# Side-chain swaps in a minibinder against ribosomal-protein-alanine N-acetyltransferase

The binder covers a stretch of bacterial ribosomal-protein-alanine N-acetyltransferase that runs from the enzyme's N-terminal segment, across a sheet and a neighbouring helix, to a tyrosine-bearing loop. It has 64 residues, forming three helices and a tail. Every structure and outcome here comes from computation, with no laboratory measurement behind it.

Target: MSIIWPIRKKVTQNKKTALLKNGEILILRRMELDDLPTIVELEHLIFPDPWSEDNFRHEITQNQFCLALVAEWQGEIVGYVISWLLGDEIRIANIAVSPLYRRLGIGKILLNTILDEGWQHGGRRAFLEVRRSNLAAIALYQKYGFRKVGVRKKYYRNGEDAILMEKQLSPDSENS

Starting binder: MKKVDDEFLFNLIFDASEEELKENKKLVKKLMKEVKKKDKELYKKLKIALMFIERREKYGIPNL

Computed backbone of the complex, before any changes:
Amino acid sequence: MSIIWPIRKKVTQNKKTALLKNGEILILRRMELDDLPTIVELEHLIFPDPWSEDNFRHEITQNQFCLALVAEWQGEIVGYVISWLLGDEIRIANIAVSPLYRRLGIGKILLNTILDEGWQHGGRRAFLEVRRSNLAAIALYQKYGFRKVGVRKKYYRNGEDAILMEKQLSPDSENS
Amino acid sequence: MKKVDDEFLFNLIFDASEEELKENKKLVKKLMKEVKKKDKELYKKLKIALMFIERREKYGIPNL
């Protein structure tokens, strides 16, 4: 069944809050242009092949299918996520948590929030690619309800395969 | 355009090597010309697919 790929109004104009494991308040909000210098710094710290500032700018100003969030703790950006909603598929394009703020559940909160946002816009299945060698990330995504569904041979620049993972979304599930 | 559904289009964008992406770009452009006056909804989807193909050519692949 074909689903119309419409231009959508941004859904999140309000901040959302979540509780961290330490009891502190995490704020989830839309990524904005003023965030980009900080996000690019984090991107370079976290990834060996970081996205450019121009790439992030393109996504939030030009890509109508993009949902992009930042996580703030006490006014500091501590993580971010970018996804694309195409038809009923949510594709996670970038997700990162500052190394300084690991083990607080921020990654799970970011992922669940972006998937809930995608669901409200008609998303029903989520996909991501992860390096075959990144066993910790694969295990983490499996814990979040993703399952392996394919392999993309020589997907990464160094010739490494990607593992394609899928999560079926549900209105009754706590996007667990 | 019997088998040009969403899954087919997603595979042209996301399930492609760099070499296949070049061929997929040509195919999308060819299909756009063929359906422009025949199927407005497919034409719109093909334009979107082309945008994502061009995005991938310029900016690369996802970071997770």

Each variant is built on, and compared with, the best design so far. Only improvements are carried forward.

## p.Phe10Trp/p.Arg55Lys

Binder Phe10 touches target Trp5, Leu86 and Glu89, while binder Arg55 engages target Asn55, Glu59 and Trp84. Does binding rise after p.Phe10Trp/p.Arg55Lys?

Prediction: No, it falls. Trp10 keeps only Leu86, and Lys55 retains the polar partners but trades Trp84 for target His58. Losing either tryptophan contact could be responsible.

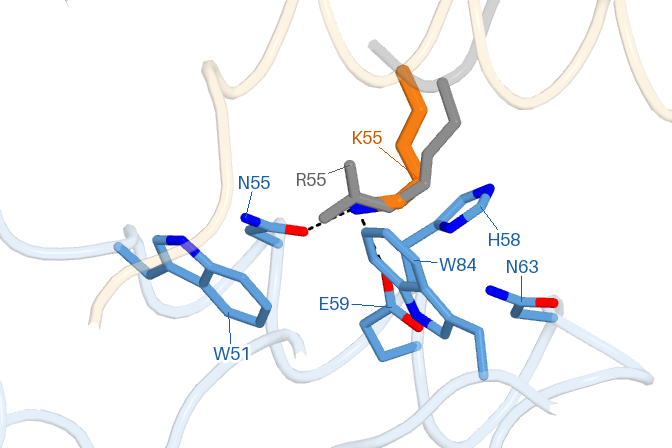
Close-up of p.Arg55Lys, old side chain gray and new orange, with target residues including Asn55, Glu59 and Trp84 in blue. These views use one predicted model apiece and draw its polar contacts as dashes; only those that persist from model to model count as bonds in the text.

## p.Leu64Asp

Leu64, the binder's last residue, nestles among target Ile92, Ile95, Leu128 and Tyr141. Does the p.Leu64Asp variant gain or lose affinity?

Prediction: It loses affinity. Asp64 forms a salt bridge with target Arg131, and binder Asn63 loses a backbone hydrogen bond. The charge probably avoids the hydrophobic pocket, disturbing the tail.

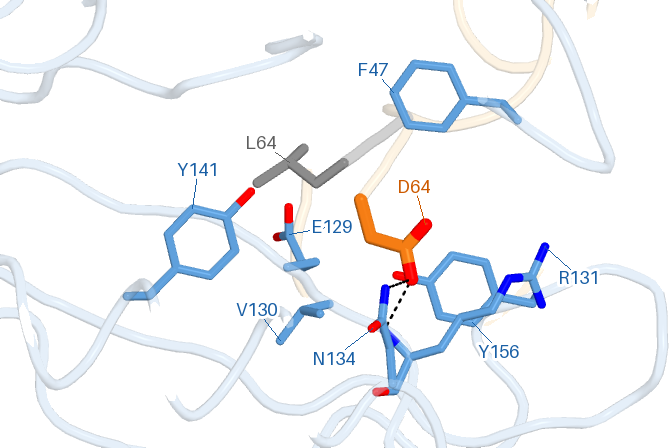
p.Leu64Asp with target Val130, Arg131 and Tyr141.

## p.Asp15Ser/p.Leu64Ala

Binder Asp15, in helix 1, salt-bridges target Arg152, and Leu64 occupies its pocket. Does p.Asp15Ser/p.Leu64Ala leave binding unchanged?

Prediction: No, binding goes up, and both swaps are kept. Ser15 only grazes Arg152, and Ala64 retains just target Ile92. These reduced contacts do not explain the gain, and neither swap can be credited alone.

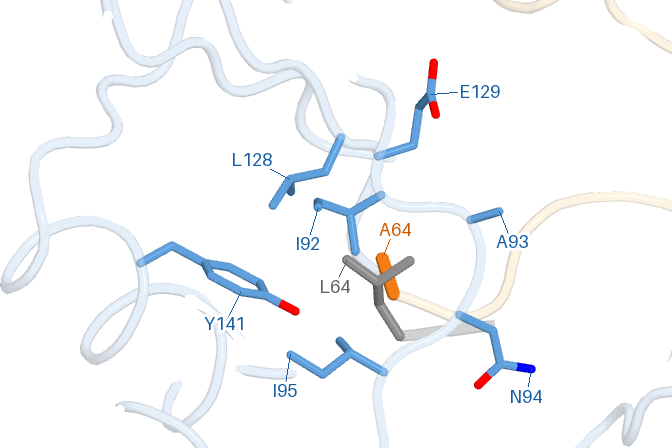
p.Leu64Ala with target Ile92, Ile95, Leu128 and Tyr141.

## p.Asn63Thr

Asn63, in the binder's tail, touches target Phe47 and hydrogen-bonds Glu43 and the backbones of Asp49, Ala93 and Ile95. Should p.Asn63Thr be considered a gain-of-binding variant?

Prediction: No, it loses binding heavily. Thr63 keeps only the Ala93 bond and adds one to target Asn94. Short, branched threonine probably cannot span the network that the amide makes.

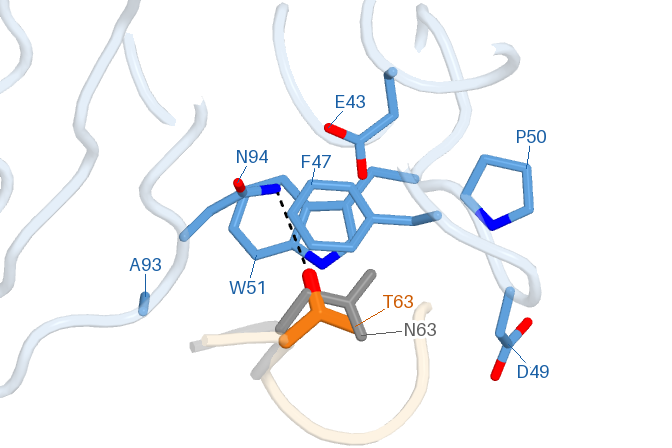
p.Asn63Thr with target Glu43, Asp49, Ala93 and Asn94.

## p.Glu41Val

Binder Glu41, in helix 3, rests against target Ile3. Does binding rise after p.Glu41Val?

Prediction: Yes, it rises, and the swap is carried forward. Val41 contacts target Ser2, Ile3 and Ile4. A nonpolar side chain likely suits these isoleucines better than a carboxylate.

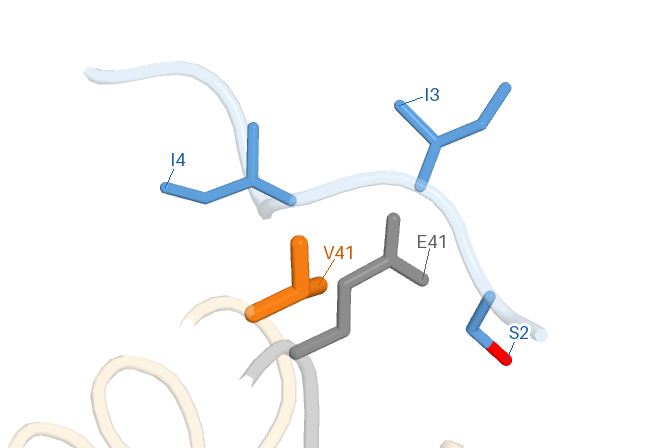
p.Glu41Val with target Ser2, Ile3 and Ile4.

## p.Ala16Pro

Binder Ala16, in the loop after helix 1, makes no lasting target contact. Does the p.Ala16Pro variant gain or lose affinity?

Prediction: It gains affinity and becomes the best design so far. Pro16 also stays clear of the target, so contacts offer no explanation. Proline may stiffen the loop in a useful shape.

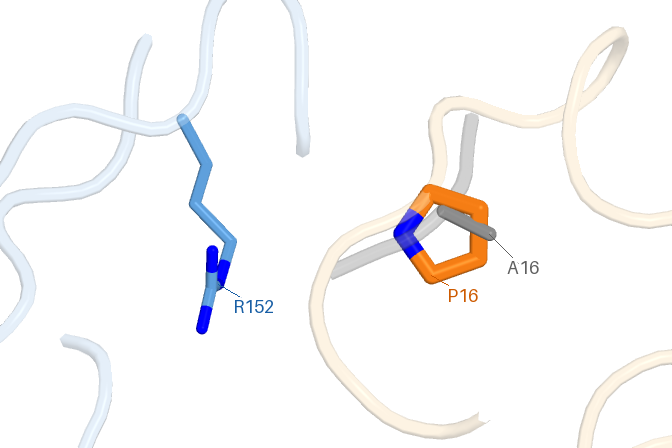
p.Ala16Pro with target Arg152.

## p.Ile13Leu

Binder Ile13, in helix 1, just brushes target Leu86. Does p.Ile13Leu leave binding unchanged?

Prediction: No, binding goes down sharply. Leu13 makes the same faint contact, but binder Ser15, Val41 and Lys44 each lose an interaction. Isoleucine's shape may help position the binder's helices.

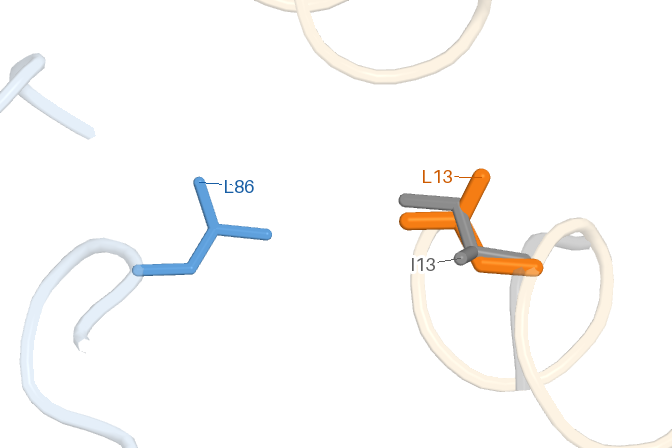
p.Ile13Leu with target Leu86.

## p.Lys45Gly

Binder Lys45, in helix 3, lies along target Ile4 and Trp5 and hydrogen-bonds the Ile3 backbone. Should p.Lys45Gly count as a gain-of-binding variant?

Prediction: No, the loss of binding is large. Gly45 hardly reaches Ile4 or Trp5. The likely cost is lysine's packing and hydrogen bond, and glycine may also loosen the helix.

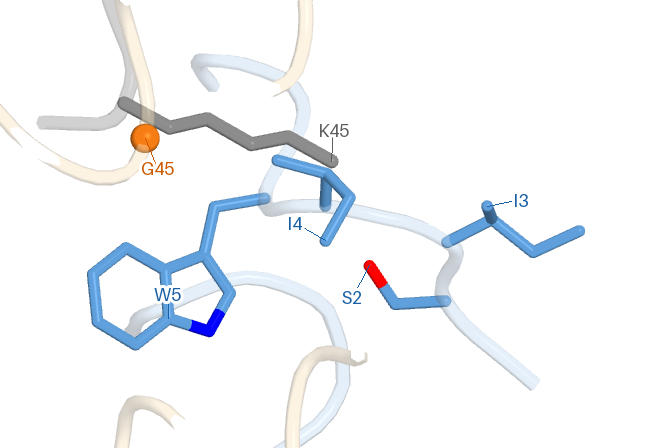
p.Lys45Gly with target Ile3, Ile4 and Trp5.

## p.Ile13Lys/p.Ser15Gly

Binder Ile13 skims target Leu86, and binder Ser15 now hydrogen-bonds target Arg152. Does binding rise after p.Ile13Lys/p.Ser15Gly?

Prediction: No, it falls steeply. Lys13 leans on Leu86, but Gly15 loses the hydrogen bond, and binder Asp6 and Leu9 leave target Trp5. Either swap could unsettle helix 1.

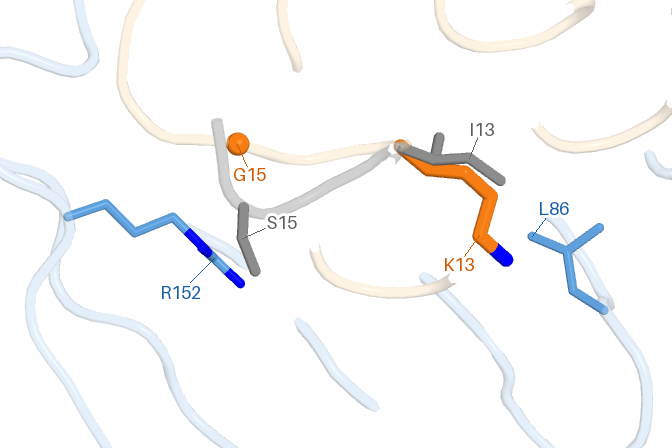
p.Ile13Lys/p.Ser15Gly with target Leu86 and Arg152.

## p.Asp6Val

Binder Asp6, in helix 1, touches and hydrogen-bonds target Trp5. Does the p.Asp6Val variant gain or lose affinity?

Prediction: It loses a great deal. Val6 meets target Leu86, Gly87 and Glu89 instead, while binder Leu9 and Phe10 lose Trp5. Aspartate's hydrogen bond, which valine cannot supply, probably helps hold that ring in place.

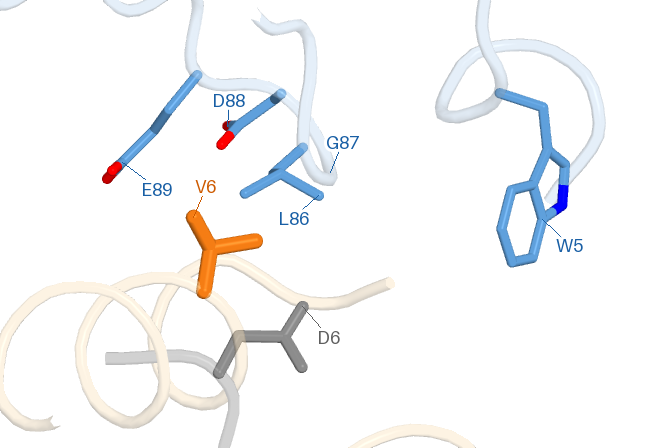
p.Asp6Val with target Trp5, Leu86 and Glu89.

## p.Phe10Ile/p.Phe52Trp

Binder Phe10 contacts target Trp5, Leu86 and Glu89; binder Phe52, in helix 3, covers target Phe65, Trp84 and Leu86. Does p.Phe10Ile/p.Phe52Trp leave binding unchanged?

Prediction: No, binding goes far down. Trp52 keeps the same partners, whereas Ile10 makes only glancing contacts and misses Trp5. The lost ring is a plausible cause, but the bulkier Trp52 may contribute.

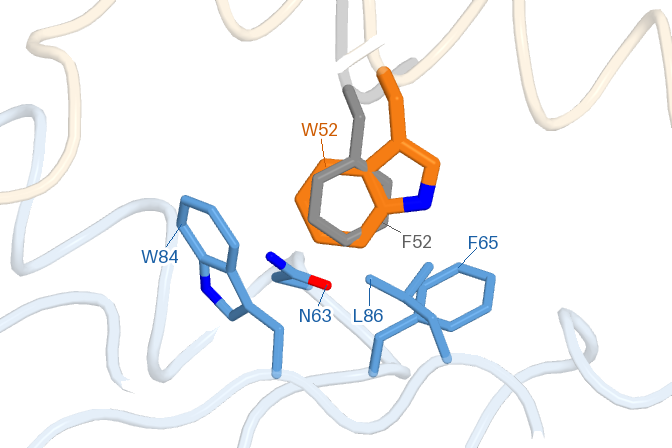
p.Phe52Trp with target Phe65, Trp84 and Leu86.

## p.Leu9Pro

Binder Leu9, in helix 1, sits against target Trp5. Should p.Leu9Pro be considered a gain-of-binding variant?

Prediction: No, it binds much more weakly. Pro9 has no stable contact, and binder Asp6 and Phe10 also lose Trp5. Lacking a backbone amide hydrogen, proline probably distorts the helix.

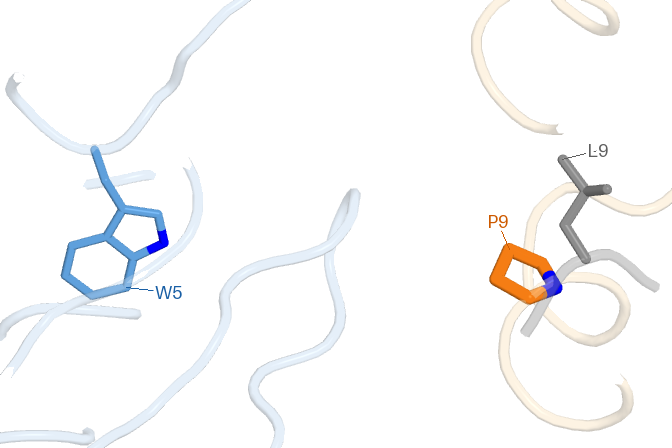
p.Leu9Pro with target Trp5.

## p.Ile13Lys/p.Phe52Leu

Binder Ile13 lies at the edge of target Leu86, while binder Phe52 spans target Phe65, Trp84 and Leu86. Does binding rise after p.Ile13Lys/p.Phe52Leu?

Prediction: No, it drops greatly. Lys13 salt-bridges target Glu89, Leu52 loses Phe65, and the binder shifts, giving up contacts with target Trp5. Both Lys13 variants fare badly, casting suspicion on lysine, though neither isolates it.

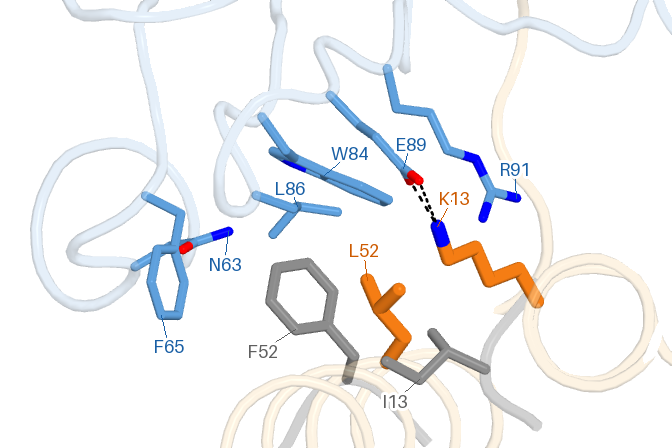
p.Ile13Lys/p.Phe52Leu with target Phe65, Trp84, Leu86 and Glu89.

## p.Arg55Leu

Binder Arg55, in helix 3, salt-bridges target Glu59, hydrogen-bonds Asn55 and rests on Trp84. Does the p.Arg55Leu variant gain or lose affinity?

Prediction: It loses affinity by a wide margin. Leu55 touches only target His58. This site seems to need a long, positive side chain that reaches both the polar partners and the ring.

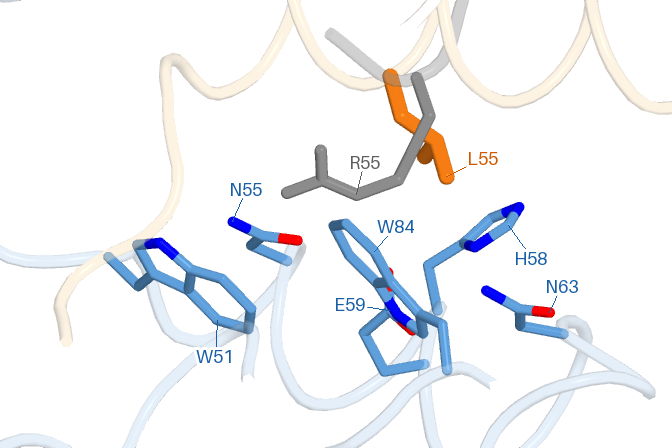
p.Arg55Leu with target Asn55, His58, Glu59 and Trp84.

## p.Lys45Val

Binder Lys45 stretches across target Ile3, Ile4 and Trp5. Does p.Lys45Val leave binding unchanged?

Prediction: No, binding is much weaker. Val45 retains only Ile4, and binder Asp6 and Leu9 lose Trp5. As with glycine, lysine's reach and hydrogen bond appear to be missed.

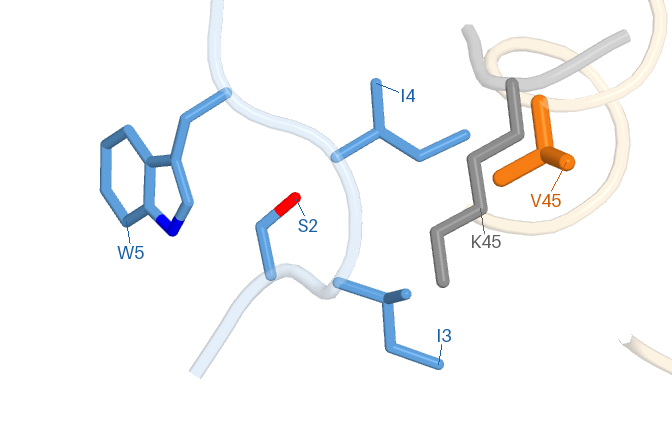
p.Lys45Val with target Ile3, Ile4 and Trp5.

## p.Ile61Pro

Ile61, in the binder's tail, contacts target Tyr155 and Tyr156, and its backbone hydrogen-bonds target Trp51. Should p.Ile61Pro count as a gain-of-binding variant?

Prediction: Yes, it gains binding and is kept. Pro61 preserves those contacts and adds target Arg157, while binder Arg56 gains a hydrogen bond to the Tyr155 backbone. Proline may preshape the tail to fit this loop.

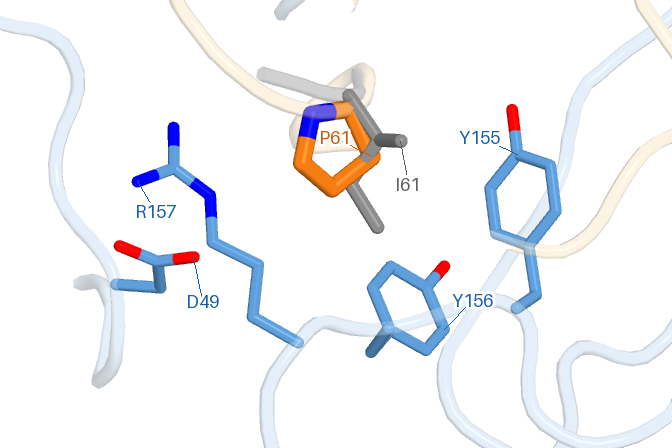
p.Ile61Pro with target Tyr155, Tyr156 and Arg157.

## p.Tyr59Phe

Binder Tyr59, in helix 3, lies against target Asp54, Asn55 and His58 and hydrogen-bonds Asp54. Does binding rise after p.Tyr59Phe?

Prediction: No, it stays about flat, so Tyr59 remains. Phe59 loses the Asp54 hydrogen bond but keeps the other contacts, suggesting that the ring matters more than the hydroxyl.

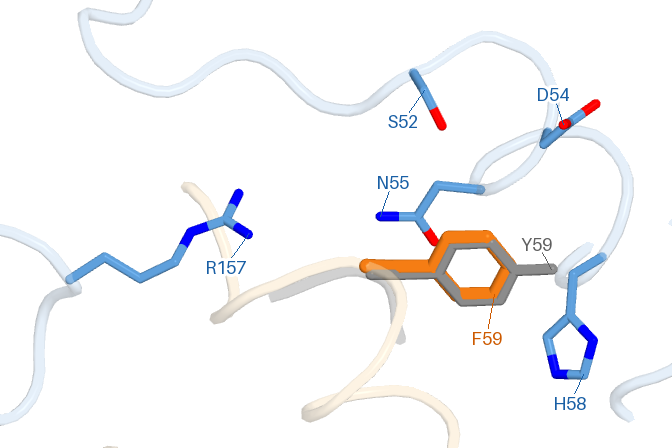
p.Tyr59Phe with target Asp54, Asn55 and His58.

## What this target wants from a binder

The best design overall carries p.Asp15Ser/p.Ala16Pro/p.Glu41Val/p.Ile61Pro/p.Leu64Ala. It is predicted to bind far better than the start, with a confidently modelled interface.

Final binder: MKKVDDEFLFNLIFSPSEEELKENKKLVKKLMKEVKKKDKVLYKKLKIALMFIERREKYGPPNA

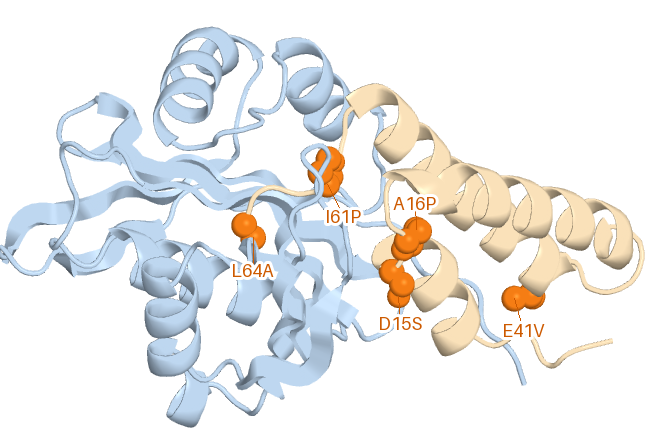
The final complex, target pale blue and binder pale orange, with side chains that differ from the start as orange spheres.

The predictions favor surrounding target Trp5 with the binder's hydrogen-bonding Asp6, hydrophobic Leu9 and Phe10, and long Lys45, with nonpolar Val41 beside the target's N-terminal isoleucines. Further along the binder, they favor aromatic rings at 52 and 59, arginine at 55 to reach target Glu59 and Trp84, and asparagine at 63 to anchor the tail. Isoleucine is preferred at 13 despite its faint contact, proline suits loop positions 16 and 61, and Ser15 and Ala64 are supported only as a pair.

They disfavor proline at helical position 9, shorter side chains at 45 and 55, a negative side chain at 64, and swaps that pull helix 1 away from target Trp5.